An arginine on a strand of the target, a DUF370 domain-containing protein from Clostridia, meets both chains of the antibody Fv considered here.

Target sequence: MYLHLGAETVVRTDSIVAVCDLDNASSSHITREALRAAEKAGKVVNVADDLPKSFVVCREDGKTRIYLSQLNTATLLKRAENISFD

Starting design: VH: QVQLQESGPGLVKPSQTLSLTCSFSGFSIPLNALLAGWIRQPSGKGLEWLAHILSPRNKAYNPSLKSRLTISKDTSKNQVSLKITSVTAADTAVYFCAHLDSFIFYFDYWGQGTLVTVSS VL: DIQMTQSTSSLSASVGDRVTITCRASQSISKYVNWYQQKPGKAVKLLIYYASTLQSGVPSRFSGSGSGTDYTLTISSLQQEDFATYFCQQAYGDPLTFGQGTKLEIK

That arginine is Arg59. Binder residues are marked HC (heavy chain) or LC (light chain), and unmarked residues belong to the target. Numbering runs sequentially along each chain and follows no antibody scheme. All structures and effects on binding are computed predictions, not measurements. Each mutant is made from, and compared with, the working design, meaning the best so far.

## Mutant 1

Q: Up, down, or flat: predicted binding after HC L35Y?

A: Down. HC Leu35, in CDR-H1, only grazes the target's Val17. With tyrosine there, the complex cannot be modelled reliably, so contacts offer no explanation. The starting design stays.

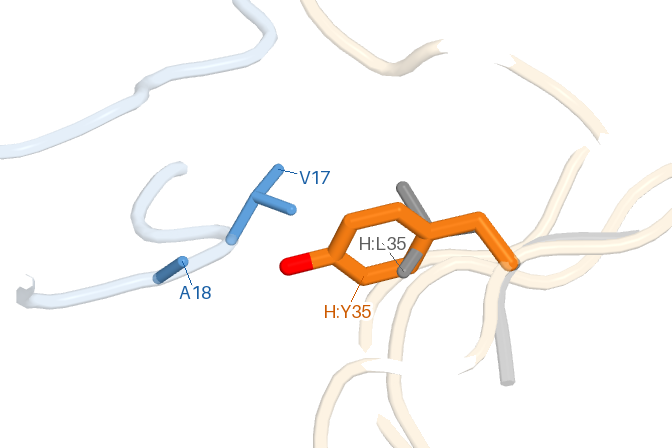
HC L35Y near target Val17 and Ala18, with the old binder laid onto the new pose, the old side chain gray, the new one orange and target residues blue. Dashes in these pictures mark polar contacts in a single prediction; the text counts only contacts that most of the models share.

## Mutant 2

Q: Can you say whether HC S102I with LC G93I raises predicted binding?

A: It does. In CDR-H3, HC Ser102 only brushes Val17, Ala18 and Val57, whereas isoleucine packs against Val17. In CDR-L3, LC Gly93 skims Arg59 and Gly62, while its replacement rests on Gly62 and Lys63. LC Tyr92 also gains Lys63. Added nonpolar bulk probably fills gaps, though neither substitution can be credited alone. Both are carried forward.

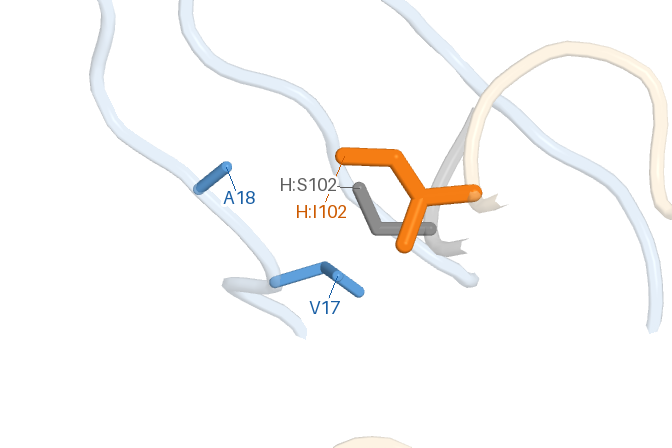
HC S102I beside target Val17 and Ala18.

## Mutant 3

Q: What's the likely effect of LC Y92R with LC L96I?

A: A large predicted loss in binding. In CDR-L3, LC Tyr92 lies against Lys43 and Lys63, with a backbone hydrogen bond to Lys43, and LC Leu96 just reaches Arg59. The mutant has no dependable pose. The lysines may repel an arginine, but LC L96I could also be responsible. Neither is kept.

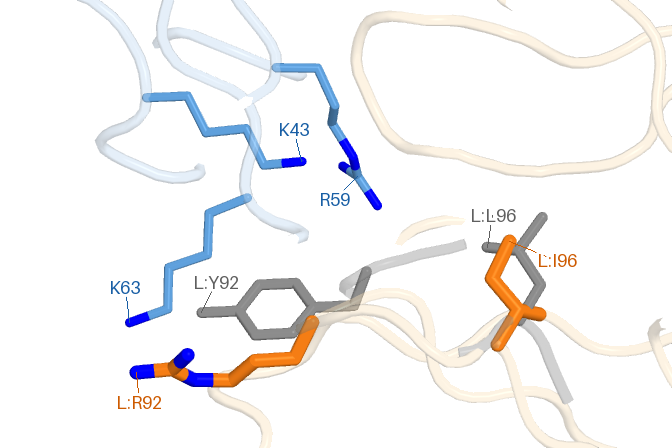
LC Y92R and LC L96I with target Lys43, Arg59 and Lys63.

## Mutant 4

Q: What happens to binding in the HC I104L, LC A91L mutant?

A: It is predicted to fall sharply. HC Ile104, in CDR-H3, sits against Ala34 on a target helix, while LC Ala91, in CDR-L3, has no stable target contact. The mutant's placement is too uncertain to reveal a cause, and the pair is dropped.

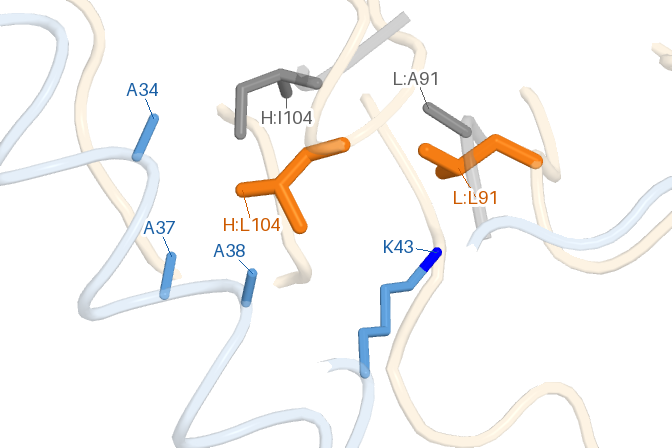
HC I104L and LC A91L with target Ala34, Ala37, Ala38 and Lys43.

## Mutant 5

Q: Up, down, or flat: predicted binding after HC S55T?

A: Up, by a wide margin. HC Ser55, in CDR-H2, grazes Ile16, and threonine grazes both Ile16 and Val17. So small a change hardly explains the gain, although the branched side chain might steady the loop. HC Thr55 joins the working design.

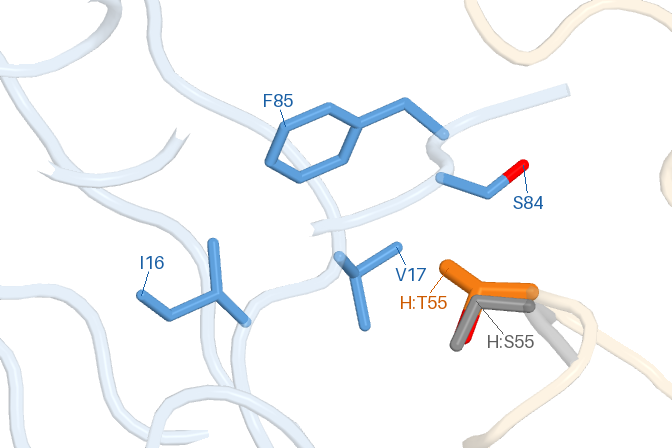
HC S55T near target Ile16, Val17, Ser84 and Phe85.

## Mutant 6

Q: Does HC L35Y with HC I104L raise predicted binding?

A: It does, greatly. HC Leu35 has no lasting contact here, but the longer tyrosine reaches Val17. At HC position 104, leucine trades Ala34 for Ala37 and Ala38, small nonpolar residues along the same helix. In CDR-H1, HC Pro30 gains Ile30, and HC Leu31 gains Cys20 and Thr31. LC Tyr32 loses its packing against Ala41, as does LC Tyr50 against Ala37.

Both substitutions are kept. Each appears in an earlier losing mutant, which suggests that their value depends on the surrounding sequence.

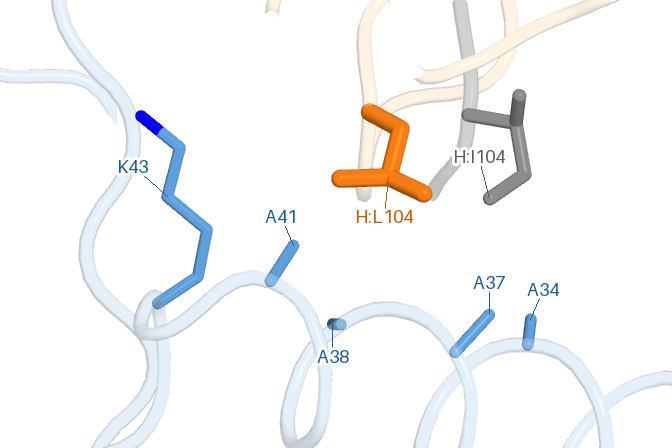
HC I104L beside target Ala34, Ala37, Ala38 and Ala41.

## Mutant 7

Q: What's the likely effect of HC S28F?

A: No real change in predicted binding. At this CDR-H1 position, serine and phenylalanine alike only skim Ile30, so the ring seems to find little to cover. HC Leu31 picks up Phe55, but the working design keeps its serine.

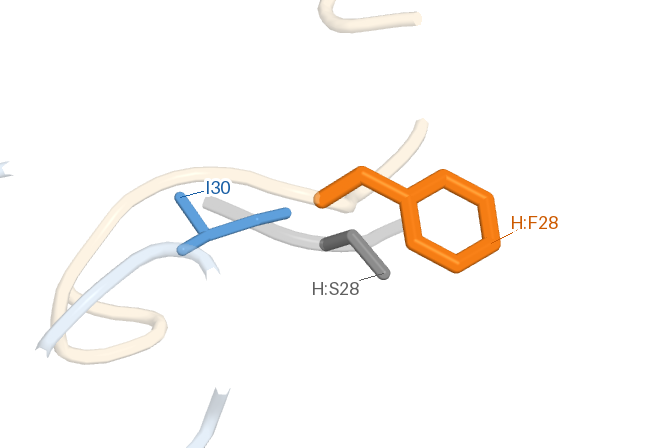
HC S28F near target Ile30.

## Mutant 8

Q: What happens to binding in the LC Y32F mutant?

A: It is expected to stay put. LC Tyr32, in CDR-L1, hydrogen-bonds to the Ala41 backbone and leans on Lys43. Phenylalanine lacks the hydroxyl but packs against both residues, which may offset the lost bond. Tyrosine stays.

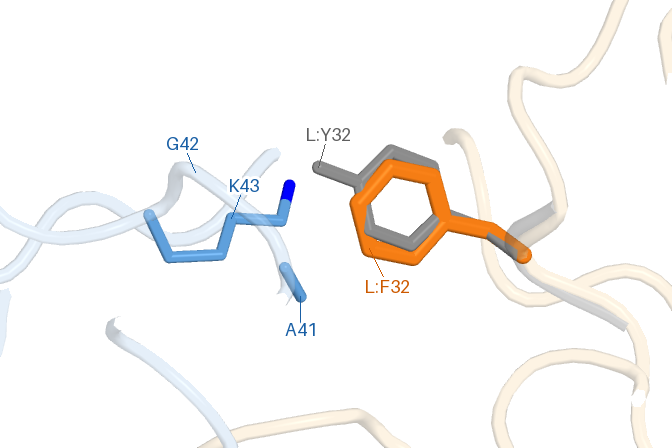
LC Y32F with target Ala41, Gly42 and Lys43.

## Mutant 9

Q: Up, down, or flat: predicted binding after HC I29F with HC F105M?

A: Down. HC position 29, in CDR-H1, makes no consistent contact either way, and HC Met105, in CDR-H3, lies against Arg59 as phenylalanine does. Elsewhere, HC Asn58 gains packing with Arg59 and LC Tyr32 with Ala41, but HC Pro30 loses Ile30, HC Thr55 loses Phe85 and HC Thr75 loses Asp86. A shift in the heavy chain's seating may explain the decline. Neither substitution is kept.

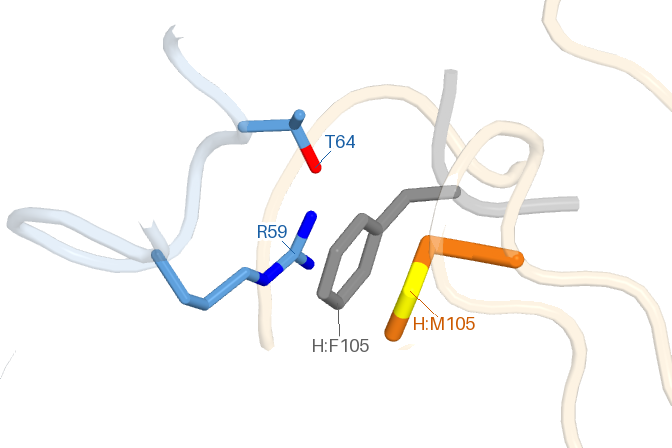
HC F105M beside target Arg59 and Thr64.

## Mutant 10

Q: Can you say whether HC F105A with LC Y92E raises predicted binding?

A: It doesn't; the prediction is flat. Alanine gives up most of HC Phe105's contact with Arg59. LC Glu92 forms a salt bridge with Lys63, replacing tyrosine's hydrogen bond and packing there. HC Ile102 gains Arg59, and HC Leu31 gains Phe55. Gains and losses may cancel, and the working design stands.

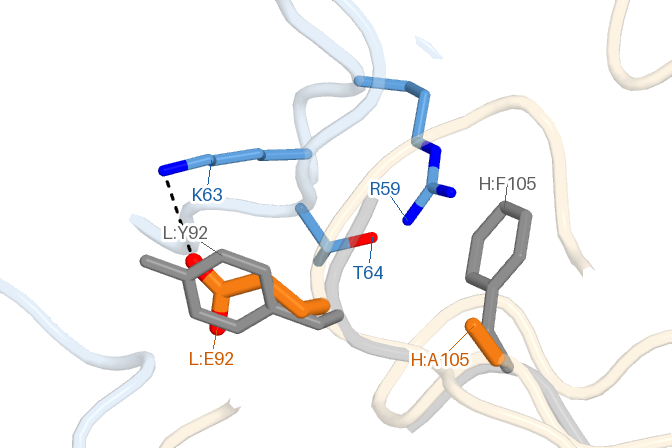
LC Y92E and HC F105A with target Arg59, Lys63 and Thr64.

## Mutant 11

Q: What's the likely effect of HC Y35V with LC Y50I?

A: A predicted loss in binding. Valine loses HC Tyr35's hold on Val17, and in CDR-L2 isoleucine only brushes Ala41, where LC Tyr50 packs. LC Tyr32 gains packing with Ala41, but HC Pro30, HC Leu31 and HC Thr55 lose Ile30, Cys20 and Phe85, respectively. The shorter side chains probably lack the reach of the rings. Both tyrosines stay.

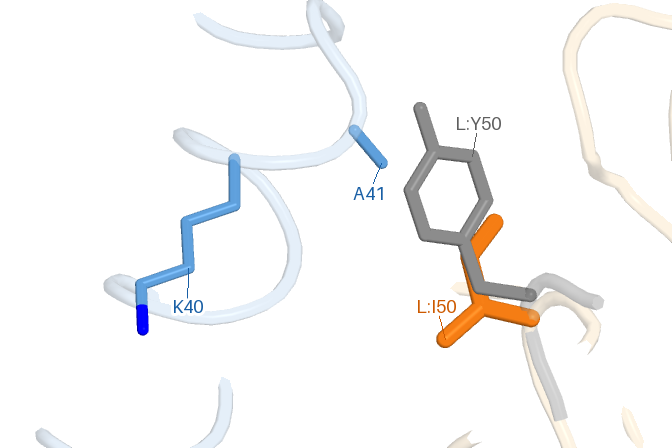
LC Y50I near target Lys40 and Ala41.

## Mutant 12

Q: What happens to binding in the LC D94Q mutant?

A: It is predicted to drop steeply. LC Asp94, in CDR-L3, forms a salt bridge with Arg59. Glutamine hydrogen-bonds to and rests against that arginine, and preserves the backbone hydrogen bond and packing with Gly62. With so much retained, the missing negative charge is the likely cause. Aspartate stays.

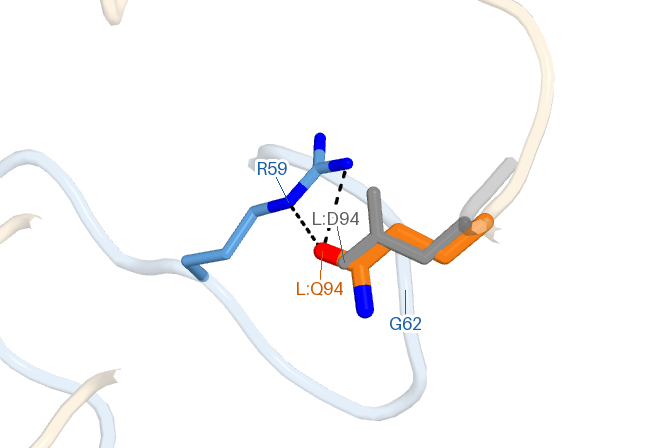
LC D94Q with target Arg59 and Gly62.

## Mutant 13

Q: Up, down, or flat: predicted binding after HC P30N with HC L31Y?

A: Down. HC Pro30 covers Ile30 and HC Leu31 covers Cys20 and Thr31, whereas neither replacement holds a contact. HC Thr55 also loses Phe85 and HC Phe103 loses target Leu35, though LC Tyr32 gains packing with Ala41. This patch seems to prefer compact nonpolar side chains. The pair is dropped.

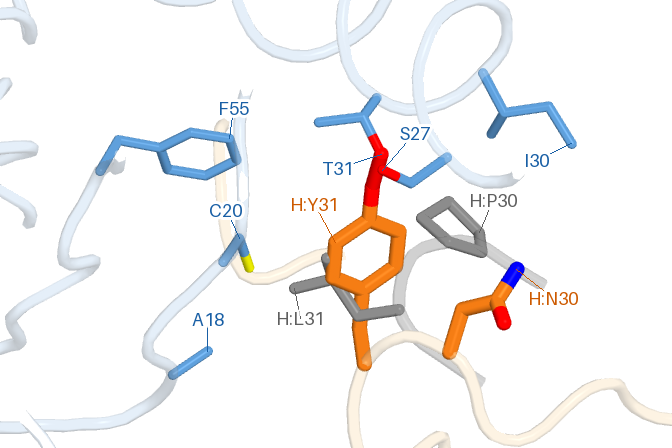
HC P30N and HC L31Y near target Cys20, Ile30, Thr31 and Phe55.

## Mutant 14

Q: Does HC F105M with LC S30D raise predicted binding?

A: It doesn't; it lowers it. Methionine again keeps the contact with Arg59, and LC position 30, in CDR-L1, has no steady partner before or after. HC Asn58 and LC Tyr32 gain the same packing as in mutant 9, while HC Pro30 loses Ile30 and HC Leu31 loses Cys20 and Thr31. The repeat casts suspicion on methionine without isolating it. Neither substitution is kept.

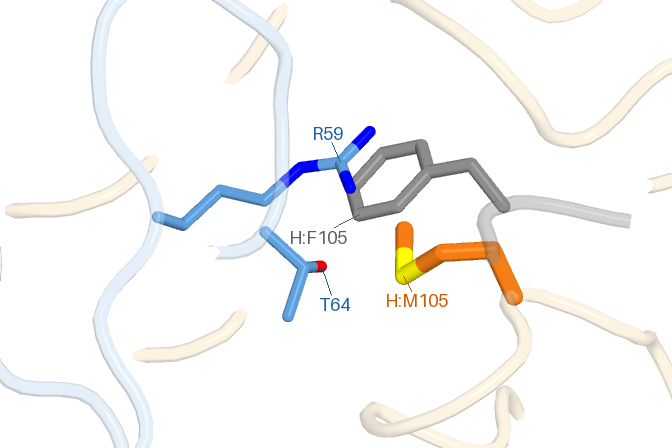
HC F105M near target Arg59 and Thr64.

## Mutant 15

Q: What's the likely effect of LC Y50V with LC Y92Q?

A: Essentially no change in computed binding. LC Val50 only grazes Ala41, and LC Gln92 skims Gly62 and Lys63 without tyrosine's hydrogen bond or packing. HC Ile102 loses its backbone hydrogen bond to Thr64. Both rings appear dispensable, hinting that HC Y35V is the costlier substitution in mutant 11. The working design is unchanged.

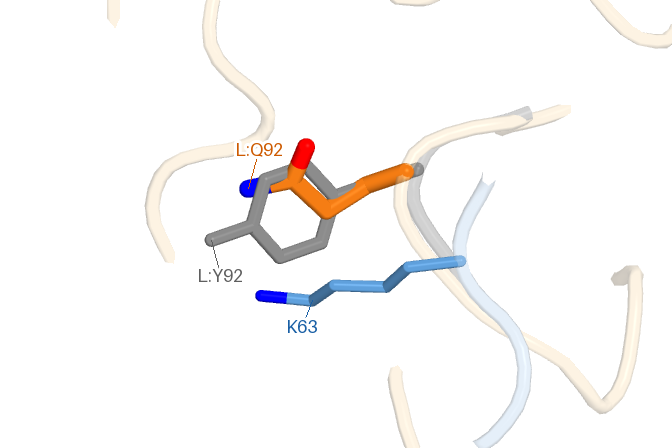
LC Y92Q beside target Lys63.

## Mutant 16

Q: What happens to binding in the HC L34I mutant?

A: It is predicted to hold level. HC Leu34, in CDR-H1, just reaches Asp86, and isoleucine makes no stable contact, so the position seems peripheral. The bond from HC Ile102 to Thr64 again disappears without evident cost. Leucine stays.

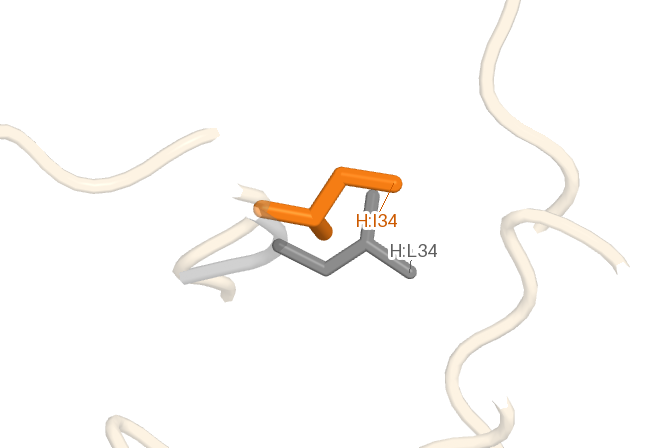
HC L34I, with no target residue close enough to draw.

## What the target wants

The best design overall is mutant 6, which carries HC L35Y, HC S55T, HC S102I, HC I104L and LC G93I. It ranks far above the start in predicted binding, and its interface is modelled with confidence.

Final design: VH: QVQLQESGPGLVKPSQTLSLTCSFSGFSIPLNALYAGWIRQPSGKGLEWLAHILTPRNKAYNPSLKSRLTISKDTSKNQVSLKITSVTAADTAVYFCAHLDIFLFYFDYWGQGTLVTVSS VL: DIQMTQSTSSLSASVGDRVTITCRASQSISKYVNWYQQKPGKAVKLLIYYASTLQSGVPSRFSGSGSGTDYTLTISSLQQEDFATYFCQQAYIDPLTFGQGTKLEIK

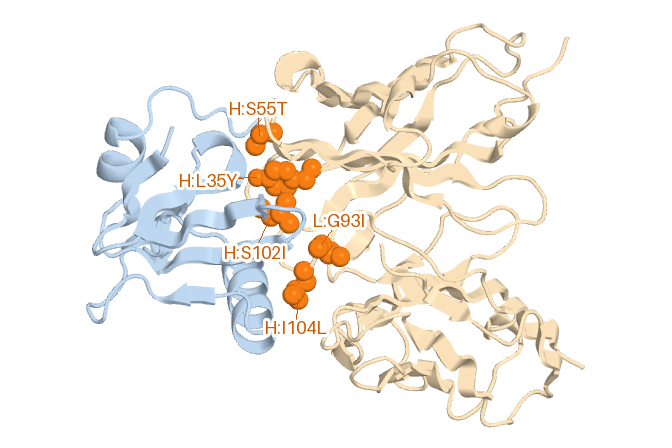
The final complex, with the target pale blue, the binder pale orange and side chains that differ from the start as orange spheres.

The predictions favor a negative charge facing Arg59, supplied by LC Asp94, and threonine over serine at HC position 55. They also favor broad nonpolar coverage: HC Tyr35 and HC Ile102 on Val17, HC Leu104 on the helix alanines, LC Ile93 on Gly62 and Lys63, and compact HC Pro30 and HC Leu31 around Ile30, Cys20 and Thr31. HC Phe103 spans helix and strands, and HC Asn58 hydrogen-bonds to the target backbone, though neither is varied.

They argue against neutralizing LC Asp94 and, less surely because these substitutions come in pairs, against arginine at LC position 92, leucine at LC position 91, methionine at HC position 105 and valine at HC position 35. HC positions 28 and 34 and LC positions 32 and 50 appear more forgiving.